The target is a DUF4352 domain-containing protein from Streptomyces, possibly just one domain of it.

Target sequence: MHARRTALATIVILAAATLTACSEPAQGTAERATTENNSPVSSSPESDAPAADADEQPDTELAVGDTFAYTDGLKVRVDSIGTITRYGEYDTKPDADQTPFRVTFTITNGTKKPYDMDSFGYDAQGATTGGQTESLFVEVDSKQMAGRLAVGRSATFTSEYSIAKSDGKDIVFTMSRTDEAWLESGSFLGDDPNWTGTIK

Starting nanobody, numbered sequentially along the chain: DVQLVESGGGLVQPGGSLRLSCAASGFTINDYIAGWFRQAPGKEREFIGSILPGSDRTFYAVSEKGRFTISRDNSKNTLYLQMNSLRPEDTAVYYCAAKRLYEVGSEPYWGQGTLVTVSS

The two are predicted to dock like this:
């Protein structure tokens, strides 16, 4: 099946201008975490080697640990993508052919007004296969995103998922904004930020 | 399968009016937030305004308030931009775009653009 090749019959329409247009307007910029190895024995002899992929990544393609800074001052950092090791009595355990994981992320409200957390959407997907995740109900060690974040404050939240083991352990986590001020700016039509990382 | 096609651009005298159309195919435009942008030579793409899915609520960039009107005809699956009191500074390629708000990770769709030239 070649749905993209059928859509490629409209590739004339996909002309380079369309792809270039998809990069604008930008919703914000990436603030990449510095990766330095301070051990006495450096594990990276290629510190002089070009970091080709990192320098060529769009601002909307981030690694775990990076911060996306929206143009209005809101910031999001994915802190970790990790294994779920503790479950409570009522928590959902996935089937044996599933890998459970937790995304931990921090939101900083650098805007000029309180920010309603209900105006964020987020989801996780397999980075290698595009495999669909399922949400898990896990109360232990979780912090559901909710409420309003005051100006200048930060808060850390979690979301919990499972993915088929056949889809691998590489995850992409995506966030979208739907708050009214963001919609009025027109910035919402830029690409959403994505964080890629391996379940650790 | 998904396509946005702008039309209606052309040459117009200062003070004139022009109506642009953006025909959507492969999806229902009313389910998306849709809007208009423009790009003048050598400048960044500029937001003009948008219309919310499932409603007639519109938003406009402050600089364009009062001269431009966005509308949508759901029976034709088409977005419109009515431009009045045109000035030479309005010369640009005009683009429509649409994005699904309530689906995380949705990518925006863009049209190919239509050229508007305002000149005497």

Every structure and binding outcome here is a computed prediction, plausible but not measured.

## S50D

Ser50, in the binder's CDR2, only grazes the target's Leu183 and Phe188. Does S50D damage binding?

It doesn't; predicted binding is stable, and the starting design remains the current lead. Asp50 brushes the same residues and the target's Gly186, probably too lightly to matter.

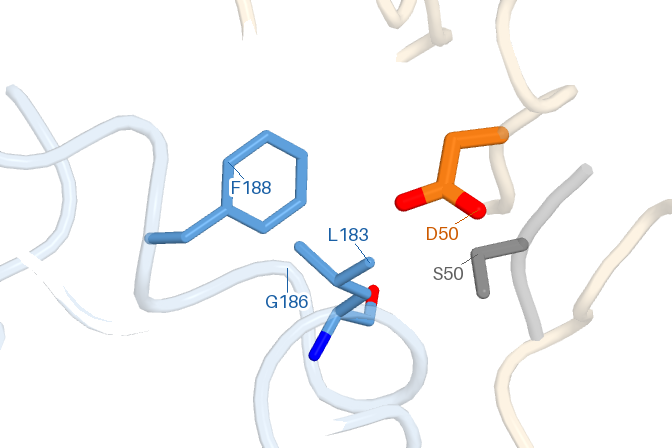
S50D, with the old side chain in gray, the new one in orange, and target residues Leu183, Gly186 and Phe188 in blue. Dashes in these pictures mark polar contacts in a single prediction; the text goes by what most predictions agree on, which may be fewer bonds.

## V104R

Val104, in CDR3, rests against the target's Gly121, Tyr122, Asp123, Thr174 and Met175. Does the V104R mutant lose or gain affinity?

It gains predicted affinity and becomes the current lead. In a shifted pose, Arg104 forms a salt bridge with the target's Glu61, lies against Val172 and Asn194, and makes a backbone hydrogen bond to Thr174. Elsewhere, several contacts change, and the binder's Arg45 pairs with the target's Glu24. Arginine probably suits this site because its long stem can cover nonpolar surface while its charged tip reaches polar partners.

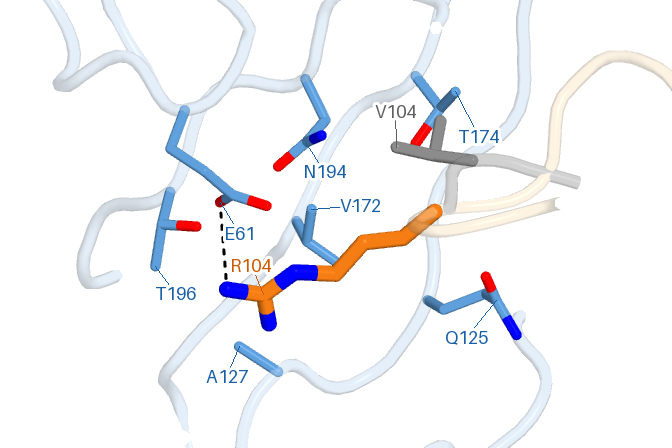
V104R, with the old binder laid onto the new pose, near target residues Glu61, Val172, Thr174 and Asn194.

## P108Y

Pro108, in CDR3, sits against the target's Leu189. Would the nanobody bind better or worse after P108Y?

Far worse, by prediction. The mutant cannot be placed reliably, so its contacts are unknown. Proline may brace the loop in a space too small for tyrosine.

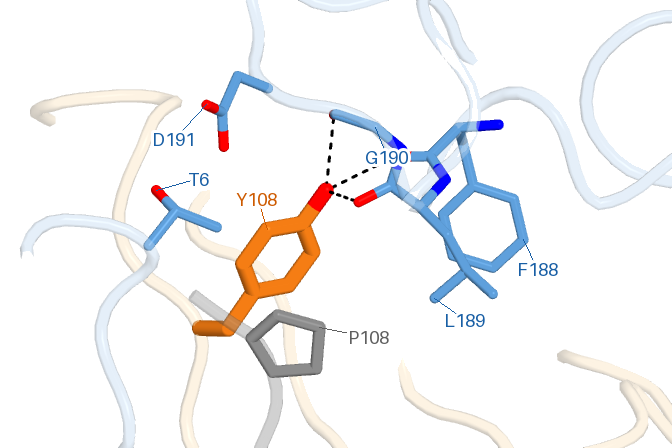
P108Y beside target residues Phe188, Leu189, Gly190 and Asp191.

## R104I

The binder's Arg104 engages the target's Glu61, Val172, Thr174 and Asn194. Does R104I harm binding?

It does; predicted binding suffers severely, and no dependable pose emerges. Isoleucine is shorter, uncharged and branched near the backbone, so it probably cannot span the same partners.

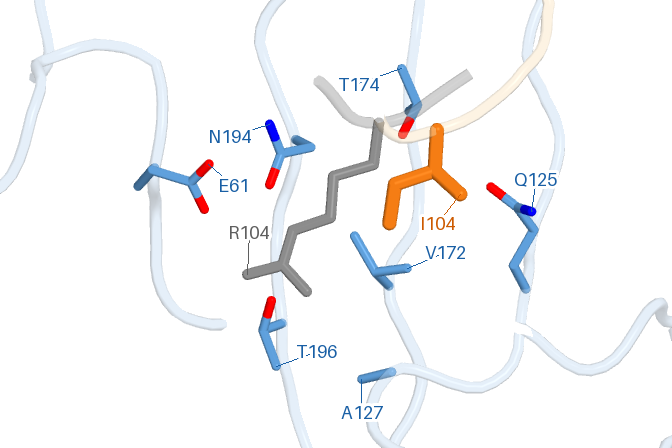
R104I, laid onto the earlier design's pose, near target residues Glu61, Val172, Thr174 and Asn194.

## Y109K

Tyr109, at the end of CDR3, has no consistent contact with the target. Does Y109K raise or lower affinity?

Neither; expected affinity is about the same, and the current lead stays. Lys109 finds no lasting partner either, which suggests that this position contributes little.

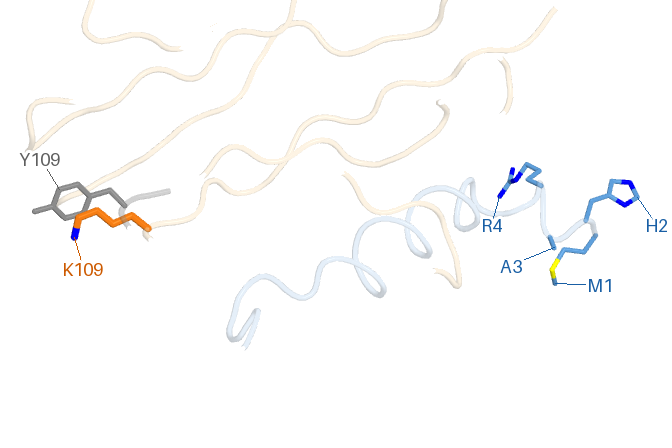
Y109K with target residues Met1, His2, Ala3 and Arg4.

## E103V

Glu103, in CDR3, skims the target's Gln125 and Thr174. Would binding be better or worse after E103V?

Better, as modelled, and this mutant becomes the current lead. Val103 makes the same faint contacts, but the pose shifts and the binder's Tyr95 meets the target's Leu19. The local contacts don't explain the gain, which may be indirect.

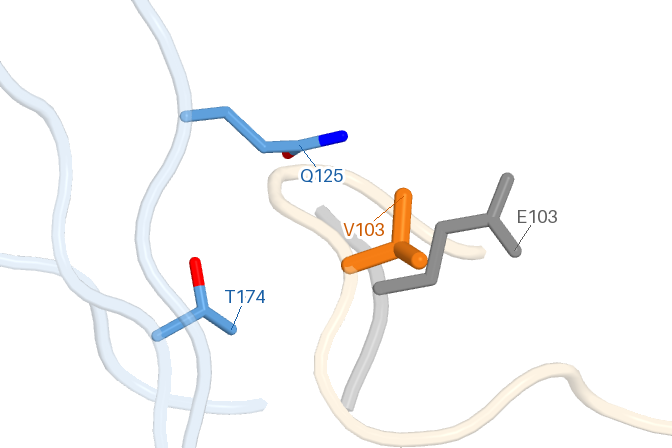
E103V beside target residues Gln125 and Thr174.

## R104I alongside Val103

With Val103 next door, the binder's Arg104 still meets the target's Glu61, Val172, Thr174 and Asn194. Does R104I damage binding in this setting?

It does; computed binding falls sharply, again without a trustworthy pose. The neighboring substitution apparently does not make arginine dispensable.

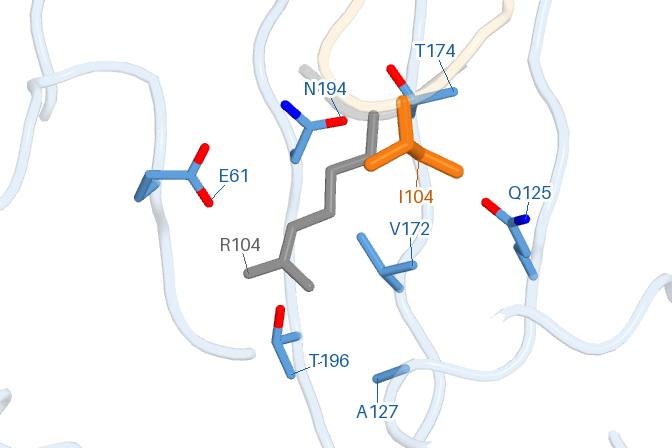
R104I near target residues Glu61, Val172, Thr174 and Asn194.

## K99R+V103S+R104P

In CDR3, Lys99 forms a salt bridge with the target's Asp192, hydrogen-bonds to the backbone of Phe188 and Gly190, and leans on Leu189. The binder's Val103 grazes the target's Gln125 and Thr174, while Arg104 holds the target's Glu61, Val172, Thr174 and Asn194. Does K99R+V103S+R104P lose or gain affinity?

It loses a great deal of predicted affinity, and no reliable pose remains. Arginine might fit the lysine site poorly, and proline might distort the loop, but the three substitutions cannot be judged separately.

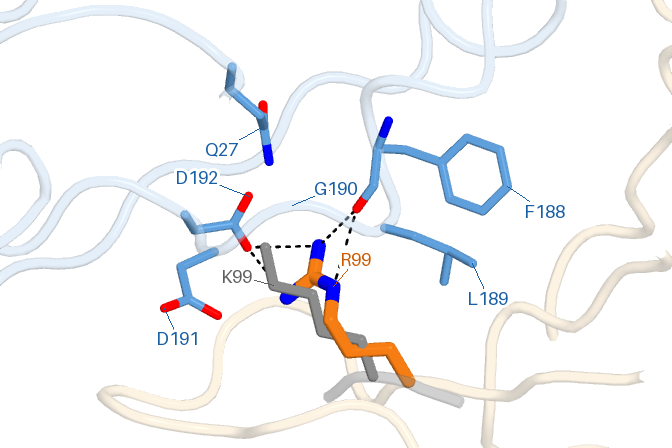
K99R among target residues Phe188, Leu189, Gly190 and Asp192.

## R104V

R104V restores the binder's original valine in place of the arginine that contacts the target's Glu61, Val172, Thr174 and Asn194. Would this mutant bind better or worse?

Worse, the prediction says. Val104 touches the target's Gln125, Val172 and Thr174 in a shifted pose, without the salt bridge or backbone hydrogen bond, and the binder's Leu52, Tyr95 and Tyr102 also lose contacts. Nonpolar packing alone seems a poor substitute, though the contacts don't show why isoleucine costs more than valine.

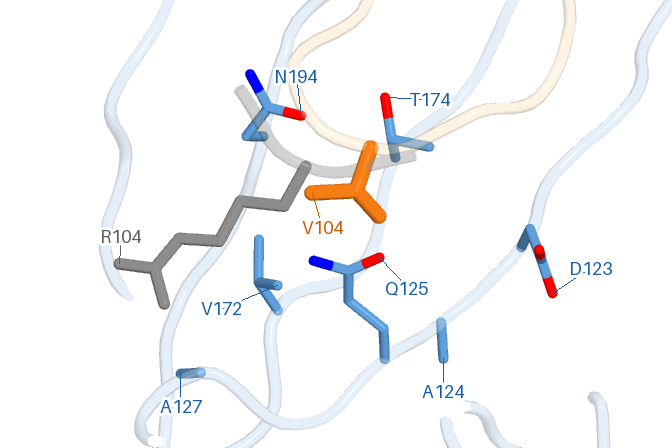
R104V near target residues Gln125, Val172, Thr174 and Asn194.

## S106L

Ser106, in CDR3, makes only glancing contact with the target's Asp191. Does S106L impair binding?

It does; modelled binding suffers. Leu106 has no stable partner, and the binder's Tyr95 parts from the target's Leu19. A small residue may suit this part of the loop better.

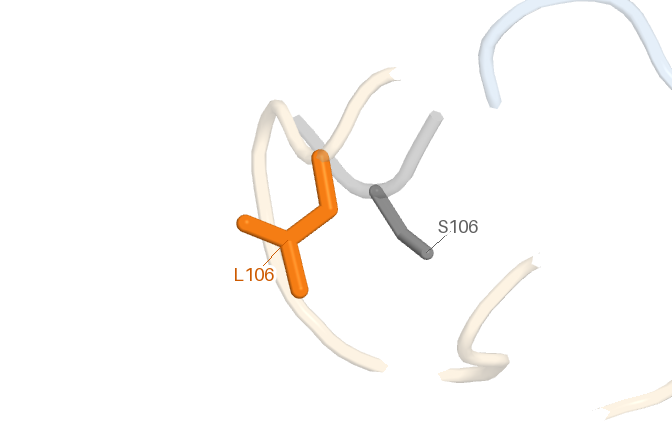
S106L, with no target residue close enough to be drawn.

## K99V

The binder's Lys99 engages the target's Asp192 and Leu189, along with the backbone of Phe188 and Gly190. Does affinity rise or fall with K99V?

It is predicted to fall steeply. Val99 only rests against the target's Phe188. The likely cause is the missing amino group, which supplies both the salt bridge and the hydrogen bonds.

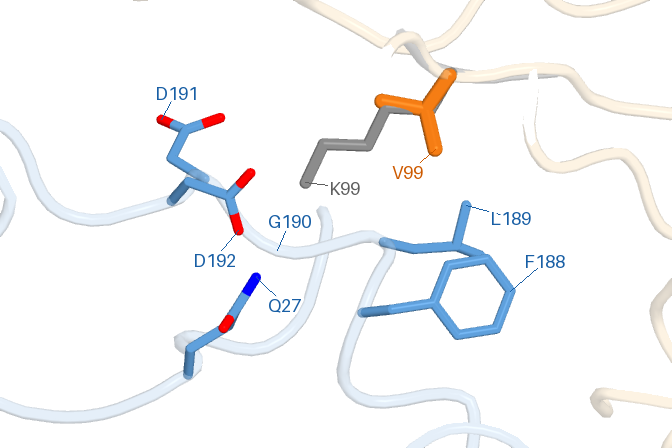
K99V among target residues Phe188, Leu189, Gly190 and Asp192.

## F59V

Phe59, in CDR2, lies against the target's helical residues Glu180, Leu183 and Glu184. Would the nanobody bind better or worse after F59V?

Far better, by prediction, making this the current lead. Val59 keeps contact with Glu180 and Leu183, while Glu184 now meets the binder's Ala61 and forms a backbone hydrogen bond with its Val62. The target's Phe188 exchanges the binder's Phe47 and Ser50 for Phe37. Removing the bulky ring probably lets the helix settle against the framework.

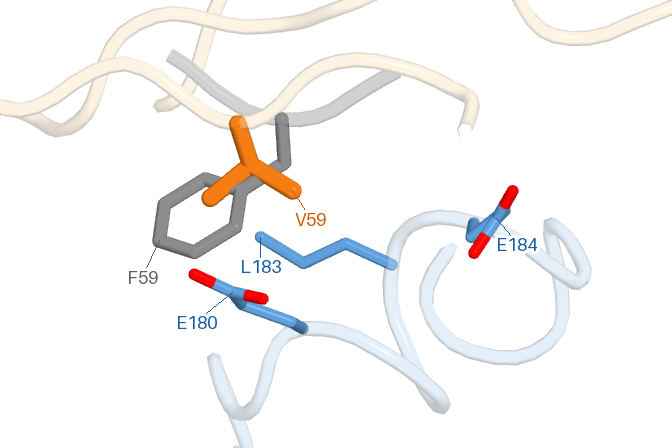
F59V beside target residues Glu180, Leu183 and Glu184.

## S50A+R57V+E107L

In CDR2, Ser50 grazes the target's Leu183, and Arg57 brushes its Ser119, Thr178 and Glu180. In CDR3, Glu107 sits near the target's Asp191, which is also negative. Does S50A+R57V+E107L damage binding?

It doesn't; predicted binding improves, and all three substitutions enter the current lead. Ala50 and Val57 make no consistent target contact, and Leu107 just reaches Asp191. The binder's Phe47 and Leu52 meet the target's Phe188 and Thr178, respectively. Relief of charge repulsion is plausible, but no mutant isolates it.

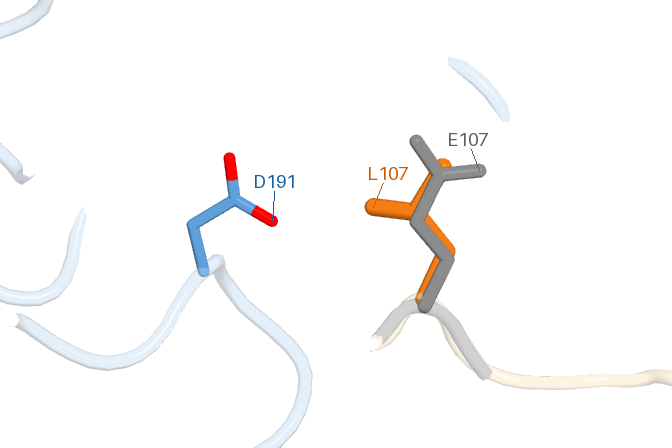
E107L beside target residue Asp191.

## R104T

The binder's Arg104 now hydrogen-bonds to the backbone of the target's Ala127 rather than pairing with Glu61, and keeps its contacts with Val172, Thr174 and Asn194. Does R104T gain or lose affinity?

It loses heavily in computed affinity. Thr104 touches and hydrogen-bonds to Asn194 alone. The pose shifts, breaking the links from the binder's Lys65 and Tyr102 to the target's Glu180 and Gln125, respectively. Like valine and isoleucine, threonine is probably too short and branched for this site.

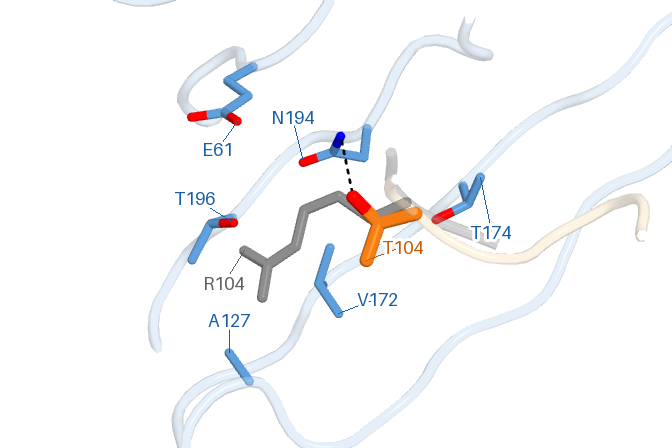
R104T near target residues Ala127, Val172, Thr174 and Asn194.

## S106N

The binder's Ser106 still only skims the target's Asp191. Would binding be better or worse after S106N?

Worse, as modelled. Asn106 touches and hydrogen-bonds to the target's Asp192. The binder's Arg104 regains the target's Glu61 but loses Ala127, and the binder's Lys99 comes away from the target's Leu189. As with leucine, a larger side chain may unsettle the loop, here despite a new hydrogen bond.

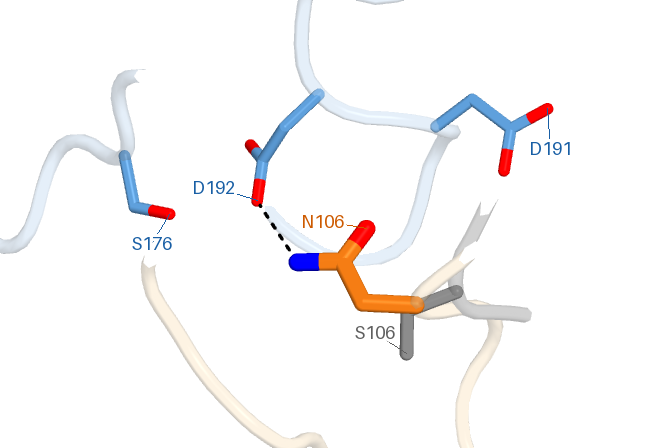
S106N near target residues Ser176, Asp191 and Asp192.

## What the target wants

The best design carries S50A+R57V+F59V+E103V+V104R+E107L. It is predicted to bind far better than the start, with a confidently modelled interface.

Final sequence: DVQLVESGGGLVQPGGSLRLSCAASGFTINDYIAGWFRQAPGKEREFIGAILPGSDVTVYAVSEKGRFTISRDNSKNTLYLQMNSLRPEDTAVYYCAAKRLYVRGSLPYWGQGTLVTVSS

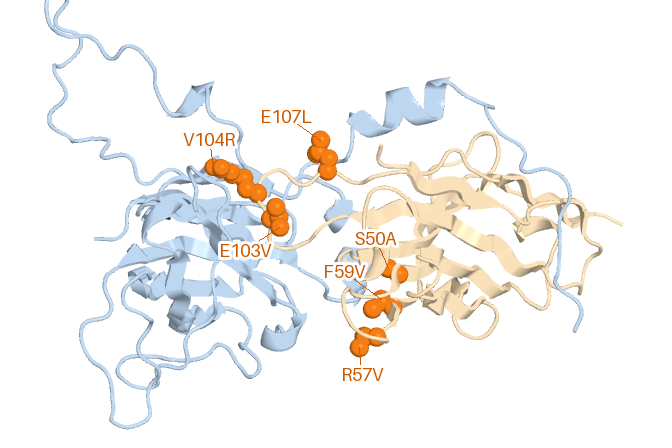
The final complex, with the target in pale blue, the binder in pale orange and the substituted side chains as orange spheres.

The predictions favor two long, positive side chains in CDR3. Lys99 holds the target's Asp192 and the backbone of Phe188 and Gly190, while Arg104 spans the target's Ala127, Val172, Thr174 and Asn194. Between them, the binder's Tyr102 lies along the target's strands.

They also favor nonpolar cover for the target's Leu183, Phe188 and Leu189, supplied by the binder's Ile33, Phe37, Phe47, Pro108, Trp110 and a compact Val59. The framework's Arg45 and Lys65 add salt bridges to the target's Glu24 and Glu180.

On the binder, valine is preferred to glutamate at 103, and Ala50, Val57 and Leu107 are favored as a set. The predictions argue against phenylalanine at 59, valine at 99, short branched residues at 104, leucine or asparagine in place of Ser106, and tyrosine in place of Pro108.